Substitutions in a nanobody against a DH domain-containing protein

The target was a DH domain-containing protein from Clupeocephala.

Target sequence: MHMFEVLTSEASYVRSLRVLNEHFLESRELEEVLIIRDRKTLFSNVLRVLEVSESFLMALENRKEESLVFSDICDIIHFHAQHNFPVYIDYVRNQIYQDKTYTSLMKTNVDFATVITRLQESPQCQRLPFMSFLLLPFQRITRIKILIEVRGIMVTVVVVGRCDVDYKGV

Starting nanobody (numbered sequentially along the chain): EVKLVESGGGLVQPGGSLRLSCAASGSTIRIALMGWYRQTPGKQRDLVADIDIYGSTYYGDSVKGRFTISRDNTKNTVYLQMNSLKPEDTAVYYCYGIDTTIRLYWGQGTQVTVSS

Predicted starting complex, target first:
Amino acid sequence: MHMFEVLTSEASYVRSLRVLNEHFLESRELEEVLIIRDRKTLFSNVLRVLEVSESFLMALENRKEESLVFSDICDIIHFHAQHNFPVYIDYVRNQIYQDKTYTSLMKTNVDFATVITRLQESPQCQRLPFMSFLLLPFQRITRIKILIEVRGIMVTVVVVGRCDVDYKGV
Amino acid sequence: EVKLVESGGGLVQPGGSLRLSCAASGSTIRIALMGWYRQTPGKQRDLVADIDIYGSTYYGDSVKGRFTISRDNTKNTVYLQMNSLKPEDTAVYYCYGIDTTIRLYWGQGTQVTVSS
Repeated sequence: MHMFEVLTSEASYVRSLRVLNEHFLESRELEEVLIIRDRKTLFSNVLRVLEVSESFLMALENRKEESLVFSDICDIIHFHAQHNFPVYIDYVRNQIYQDKTYTSLMKTNVDFATVITRLQESPQCQRLPFMSFLLLPFQRITRIKILIEVRGIMVTVVVVGRCDVDYKGV
Repeated sequence: EVKLVESGGGLVQPGGSLRLSCAASGSTIRIALMGWYRQTPGKQRDLVADIDIYGSTYYGDSVKGRFTISRDNTKNTVYLQMNSLKPEDTAVYYCYGIDTTIRLYWGQGTQVTVSS
């Protein structure tokens, strides 16, 4: 994964998390068909994930603004992994419960099934089903983990050198 | 332990097609995300495509519109249909999967060569 690709993919990911928050989590129609326990289980700590992801995106964008040439971002990736990874781990630990709760609701709660089906058909979802939105943090942390583990941070730059730092979750 | 086994690589002419398969075995644990990275000699691995357990797909820009990823959850198998192949697609293709406990698995790699 090229360094510029890290920035653009993080921007796309944050945009999708905002859709998850604004279109699903903040939906009064959806809130009215869920008991509080089920809503908490479905969405887990996704707002915290969004917060740390926005901070990571901002750090990447600020580094881009510091020069005419996109520079090495290995320190930003390392900081993100070290400080924000626990937030993602908490989210991922709940994924099985998100899946079980969704499956149960689709079988037993006709109002939920109707609302969620209609919401995920909205153009802003770009054909991504609701459960795939909920899996996005899992996908994102996986891609970052792969980048770190294979030292796959390629510096794709007009001028700047390569990223050669070994990233560990310290 | 989960084991990923790739198949379907080979030599093909420009404009041709190949279909890769990757089967996960050795555990009943859910593999939440499966897909392929590829590696050209002297370069780092690039994400080609992946697909989650709910059917949502992602494609790298260089393969969008030419490659199609699909998944059979009952077999824990992912397929990559590669059409309109170019010499630039020549690489070792590595299947990957990650389970719901954030364990990352890699296949052995299968060579795809596109040349006349």

All structures were computed rather than measured, so every effect on binding is a prediction.

Design 1. What Y54→N produced was essentially unaltered predicted binding. In the binder's CDR2, Y54 had hydrogen-bonded to target D99 and rested against M131 and L135, whereas the smaller asparagine only grazed L135. The pose shifted, breaking the salt bridge from binder R30 to target D99, while framework residues Y37, R45 and L47 found new contacts with target V150, E149 and I146, respectively. These gains may have offset the losses. The starting design was retained.

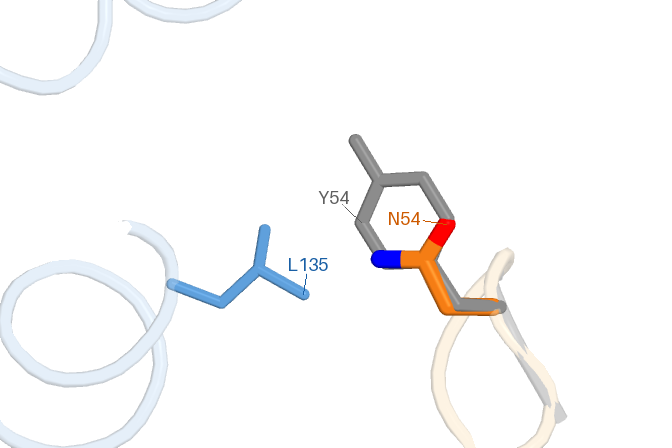
Y54→N near target L135, with the old binder laid onto the new pose, the old side chain in gray, the new one in orange and the target residue in blue. Dashes in these pictures mark polar contacts in a single prediction; a bond that most other predictions lack is treated as absent in the text.

Design 2. The predicted effect of L33→Q/Y54→F on binding was negative. Binder L33 had lain against target Q139, and Y54 had hydrogen-bonded to target D99, but the variant could not be placed reliably on the target. Glutamine made position 33 polar and phenylalanine removed the hydroxyl at position 54; either could have been responsible, and neither was kept.

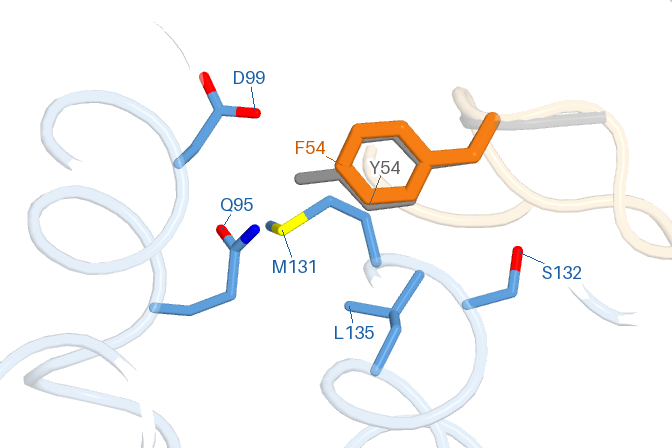
Y54→F with target Q95, D99, M131, S132 and L135, the variant laid onto the earlier pose.

Design 3. With D50→T, the binder was predicted to hold the target less firmly. D50, in CDR2, had formed a salt bridge with target R143, which a neutral threonine cannot reproduce. No dependable pose emerged, suggesting that this charge pair helped to position the binder. D50 was retained.

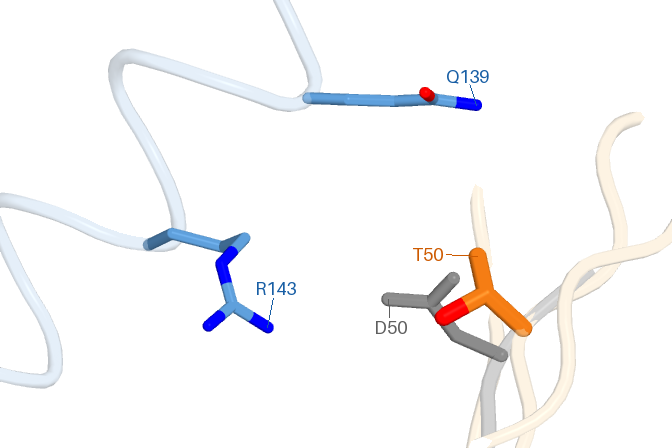
D50→T with target Q139 and R143.

Design 4. Y96→V left predicted binding about the same. The CDR3 tyrosine had packed against target I146, which valine scarcely reached. Binder I98 picked up a contact with I146, possibly compensating, although the contacts from binder L33 to target Q139 and from binder D52 to target S132 were lost. The starting design remained the best design so far.

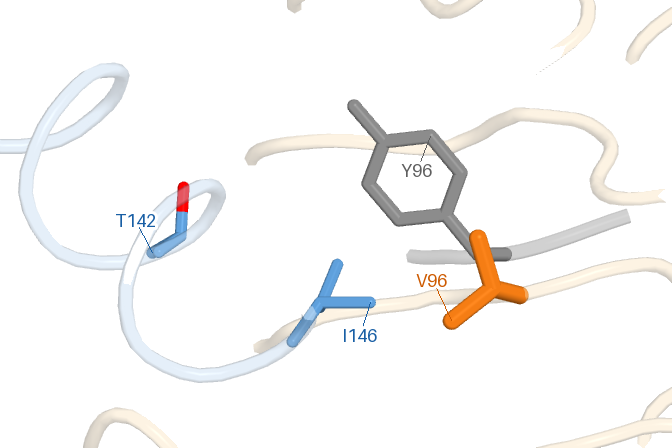
Y96→V with target T142 and I146.

Design 5. The effect of Y96→L/I98→L on modelled binding was negative, and the pair was dropped. These CDR3 residues had covered a largely nonpolar patch, Y96 meeting target I146 and I98 meeting target F138 and T142. The variant had no trustworthy pose. Because both leucines were hydrophobic, shape was a likelier cause than polarity, though the two substitutions could not be separated.

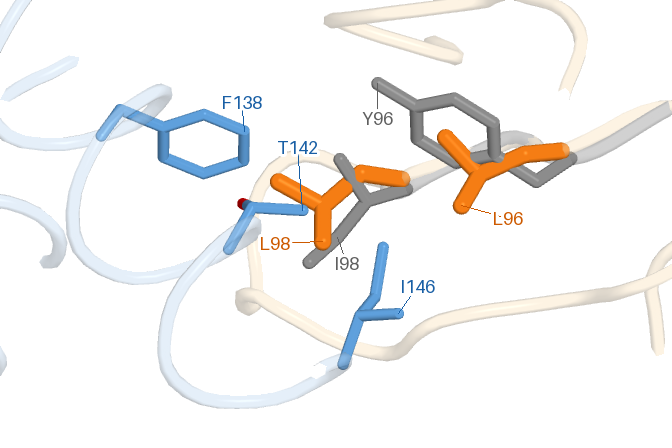
Y96→L/I98→L with target F138, T142 and I146, the variant laid onto the earlier pose.

Design 6. With Y96→R, the binder was expected to hold the target far less firmly. An aromatic ring against target I146 gave way to a long, charged side chain, and the binding geometry became uncertain. Since valine had been tolerated here, placing a charge beside a nonpolar residue probably cost more than losing the ring. Y96 stayed.

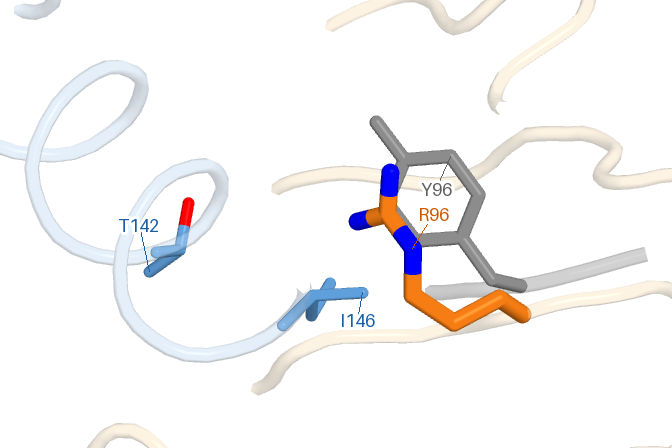
Y96→R with target T142 and I146.

Design 7. What A32→L produced was much tighter predicted binding. In CDR1, alanine had touched only target F138; leucine kept that contact and also reached Q95. Binder S56 gained a hydrogen bond to target S132, while binder D52 lost one to target Q139. The larger nonpolar side chain plausibly filled space beside the F138 ring that alanine had left empty. This became the best design so far.

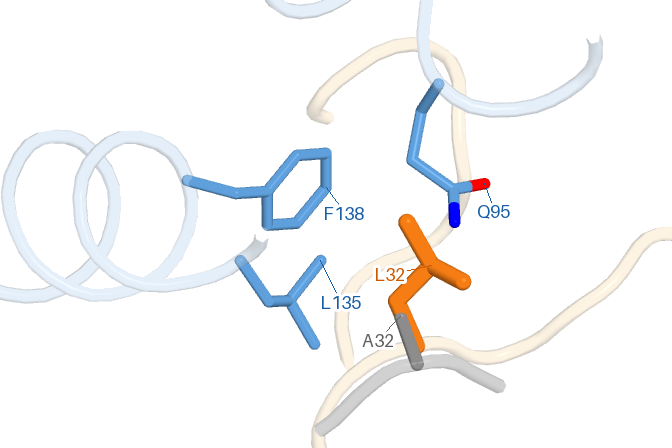
A32→L with target Q95, L135 and F138.

Design 8. The predicted effect of L32→D on binding was strongly negative. Aspartate gave up leucine's contact with target Q95 and lay against L135 and F138, hydrophobic neighbors that would offer a carboxylate little in return for shedding water. Binder D52 recovered its hydrogen bond to target Q139, but binder L47 and S56 lost their contacts with target R143 and S132. Leucine was kept.

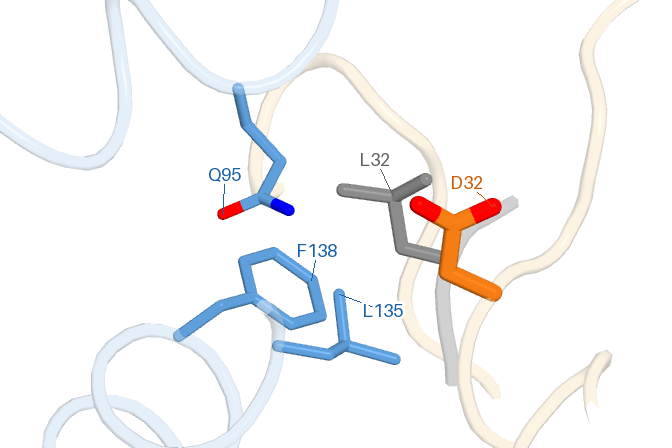
L32→D with target Q95, L135 and F138.

Design 9. With T101→N/I102→L, the modelled binder held the target more firmly. In CDR3, T101 had lacked a stable partner, whereas N101 hydrogen-bonded to target R93. L102 kept isoleucine's contacts with target I89 and V92, extended them to F85 and I141, and made a backbone hydrogen bond to K145. The pose shifted, bringing the framework against target I146 and V150 at the expense of CDR1 contacts with target Q95, D99 and Q139. The new polar bonds, the fuller hydrophobic packing or both may have helped, so neither substitution could be credited alone. Both were carried forward with L32.

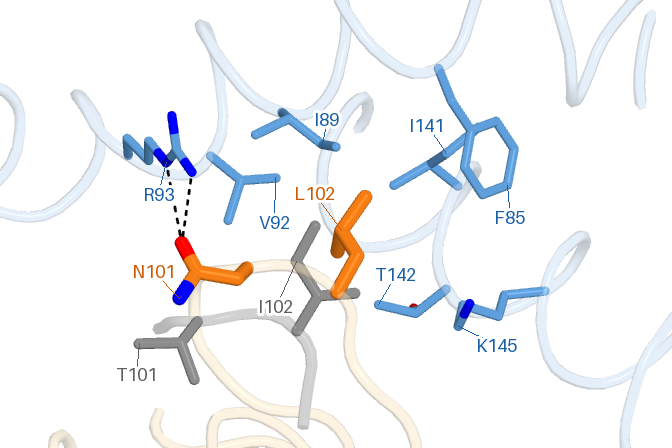
T101→N/I102→L with target F85, I89, V92, R93, I141 and K145.

Design 10. D52→L produced far weaker predicted binding and was discarded. In the best design so far, this CDR2 aspartate sat against target F138; leucine met Q139 instead. Binder L33 gained a contact with target T142, while binder R45 lost its hydrogen bond to the target V150 backbone and binder L47 parted from target I146 and V150. These contacts did not by themselves explain so large a decline.

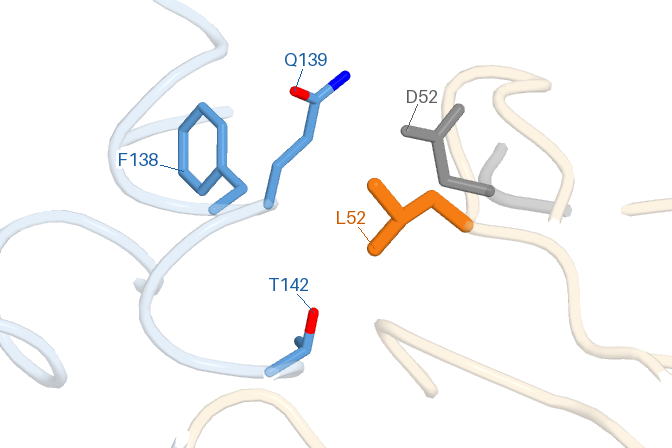
D52→L with target F138, Q139 and T142.

Design 11. The effect of D50→E/D52→Q on computed binding was strongly negative. Glutamate preserved the charge at position 50 but lost the salt bridge to target R143 and found no lasting partner, while Q52 stayed against target F138. The pose moved, and the same R45 and L47 contacts disappeared. The salt bridge may depend on aspartate's shorter reach, although the substitution at position 52 could also have contributed. Neither was adopted.

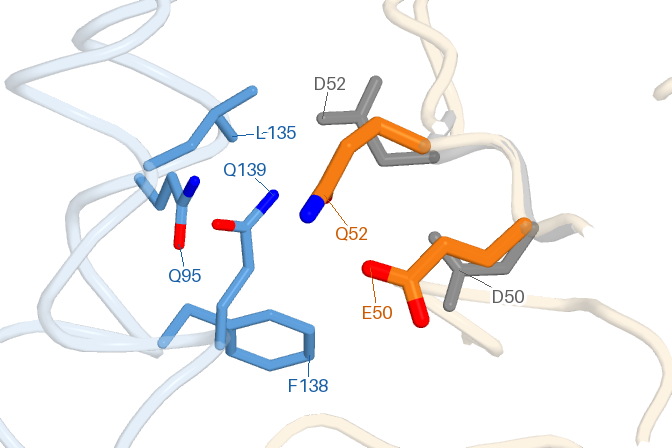
D50→E/D52→Q with target Q95, L135, F138 and Q139, the old binder laid onto the new pose.

Design 12. With D52→P, the binder was predicted to hold the target much less firmly. Proline touched target F138, as aspartate had. Binder Y37 and Y54 gained contacts with target I146 and I96, and the R45 and L47 contacts were again lost. This exchange offered no clear explanation, though proline's constrained backbone may have suited CDR2 poorly. Design 9 remained the best design so far.

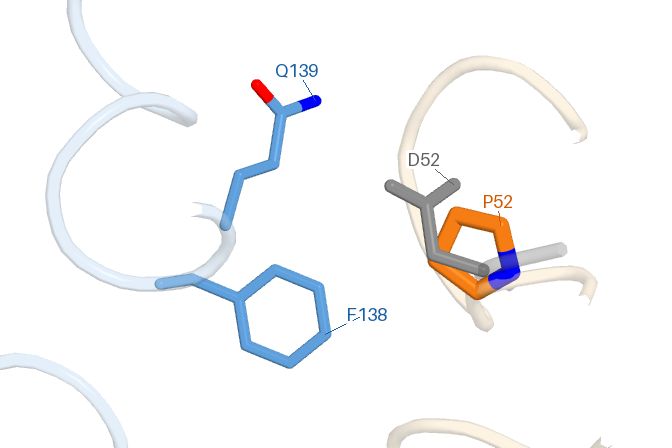
D52→P with target F138 and Q139.

Design 13. What D52→Y produced was tighter predicted binding. In place of aspartate's contact with target F138, tyrosine lay against Q139 and T142 and hydrogen-bonded to T142. Binder R30 gained a hydrogen bond to target Q95, and binder L32 added contacts with target V92 and T142. The R45 and L47 contacts vanished here too, so their loss alone could not account for the three preceding results. A ring bearing a hydroxyl appeared to suit this polar stretch of helix by supplying both packing and a hydrogen bond. Y52 was carried forward.

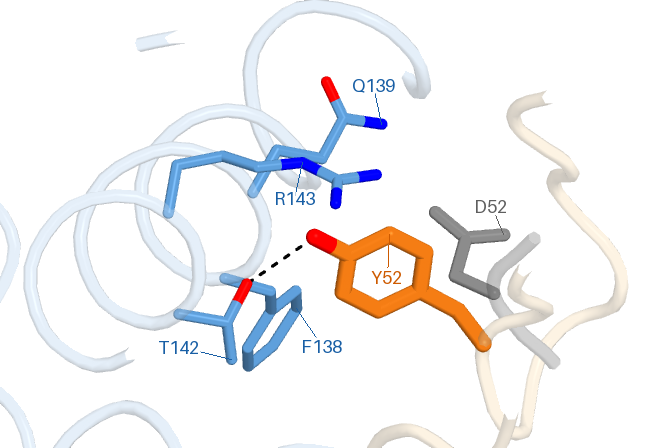
D52→Y with target F138, Q139, T142 and R143.

Design 14. The predicted effect of I53→F on binding was negative. The CDR2 isoleucine had only brushed target Q95, and phenylalanine made fuller contact with it. However, binder L32 lost target F138 and T142, and binder Y54 also lost F138. The bulkier ring seemed to gain its contact at the cost of more useful packing nearby, and I53 was retained.

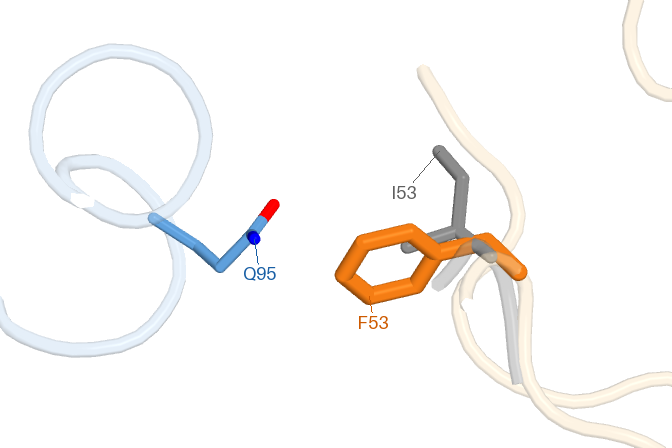
I53→F with target Q95.

Design 15. With L32→F/I53→L, the modelled binder held the target less firmly. F32 kept leucine's contacts with target V92 and F138 but exchanged T142 for Q95, while L53 lost even the marginal contact of I53. Despite some new packing elsewhere, binder R30 separated from target Q95 and I96, and binder Y58 from target R143. The ring at position 32 may have been too large, but its effect was not isolated. The pair was set aside.

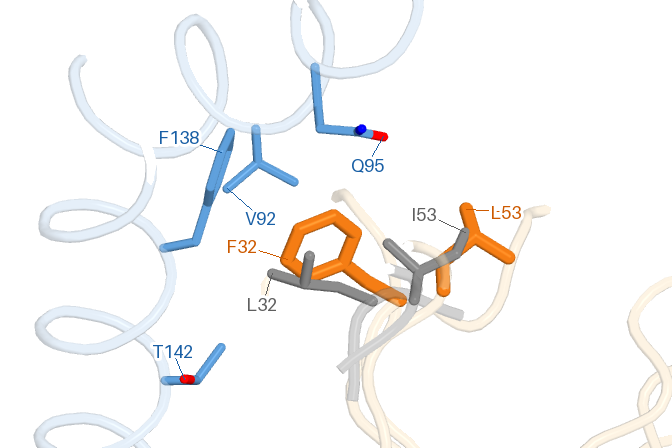
L32→F/I53→L with target V92, Q95, F138 and T142.

Design 16. T100→K produced much weaker predicted binding. The CDR3 threonine had rested on target V92, whereas lysine lay against R93, bringing two positive charges together. Binder R30 lost target Q95 and I96, and binder L32 lost target V92. Charge repulsion and added length were both plausible causes, and T100 was kept.

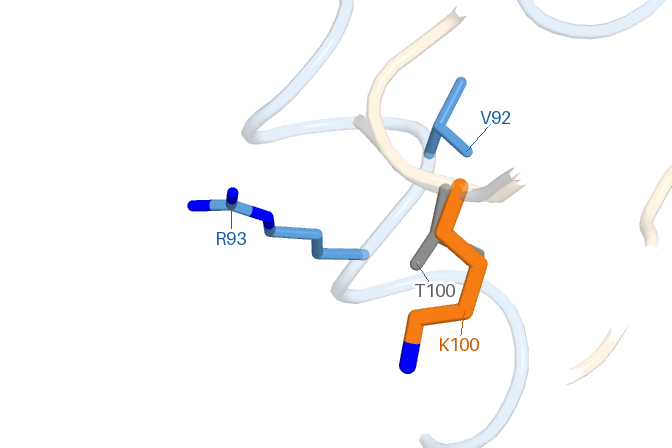
T100→K with target V92 and R93.

The best design overall was design 13, carrying A32→L/D52→Y/T101→N/I102→L. It was predicted to bind far better than the starting nanobody, and its interface was modelled with confidence.

Final sequence: EVKLVESGGGLVQPGGSLRLSCAASGSTIRILLMGWYRQTPGKQRDLVADIYIYGSTYYGDSVKGRFTISRDNTKNTVYLQMNSLKPEDTAVYYCYGIDTNLRLYWGQGTQVTVSS

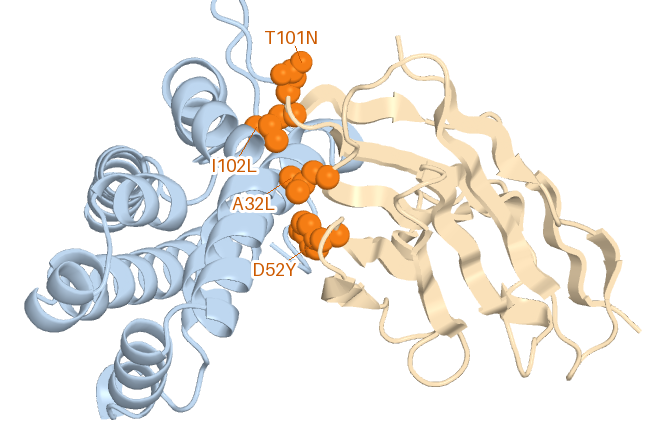
The final complex, with the target in pale blue, the binder in pale orange and the side chains that differ from the start as orange spheres.

For this target, the predictions favored nonpolar packing against its helices, supported by well-placed polar bonds. The clearest preferences in the binder were leucine at position 32, against target V92, F138 and T142; a hydrogen-bonding aromatic residue, tyrosine, at position 52, against target Q139 and T142; and aspartate at position 50, paired with target R143. In CDR3, they favored N101 and L102 as a pair, the first bonding to target R93 and the second lying among target F85, I89 and I141, along with tyrosine or valine at position 96 (valine was tried only in the starting design) and the original I98 near target I146. They argued against aspartate at position 32, positive charge at 96 or 100, leucine or proline at 52, replacement of D50, and extra bulk at 53 that disturbed neighboring contacts.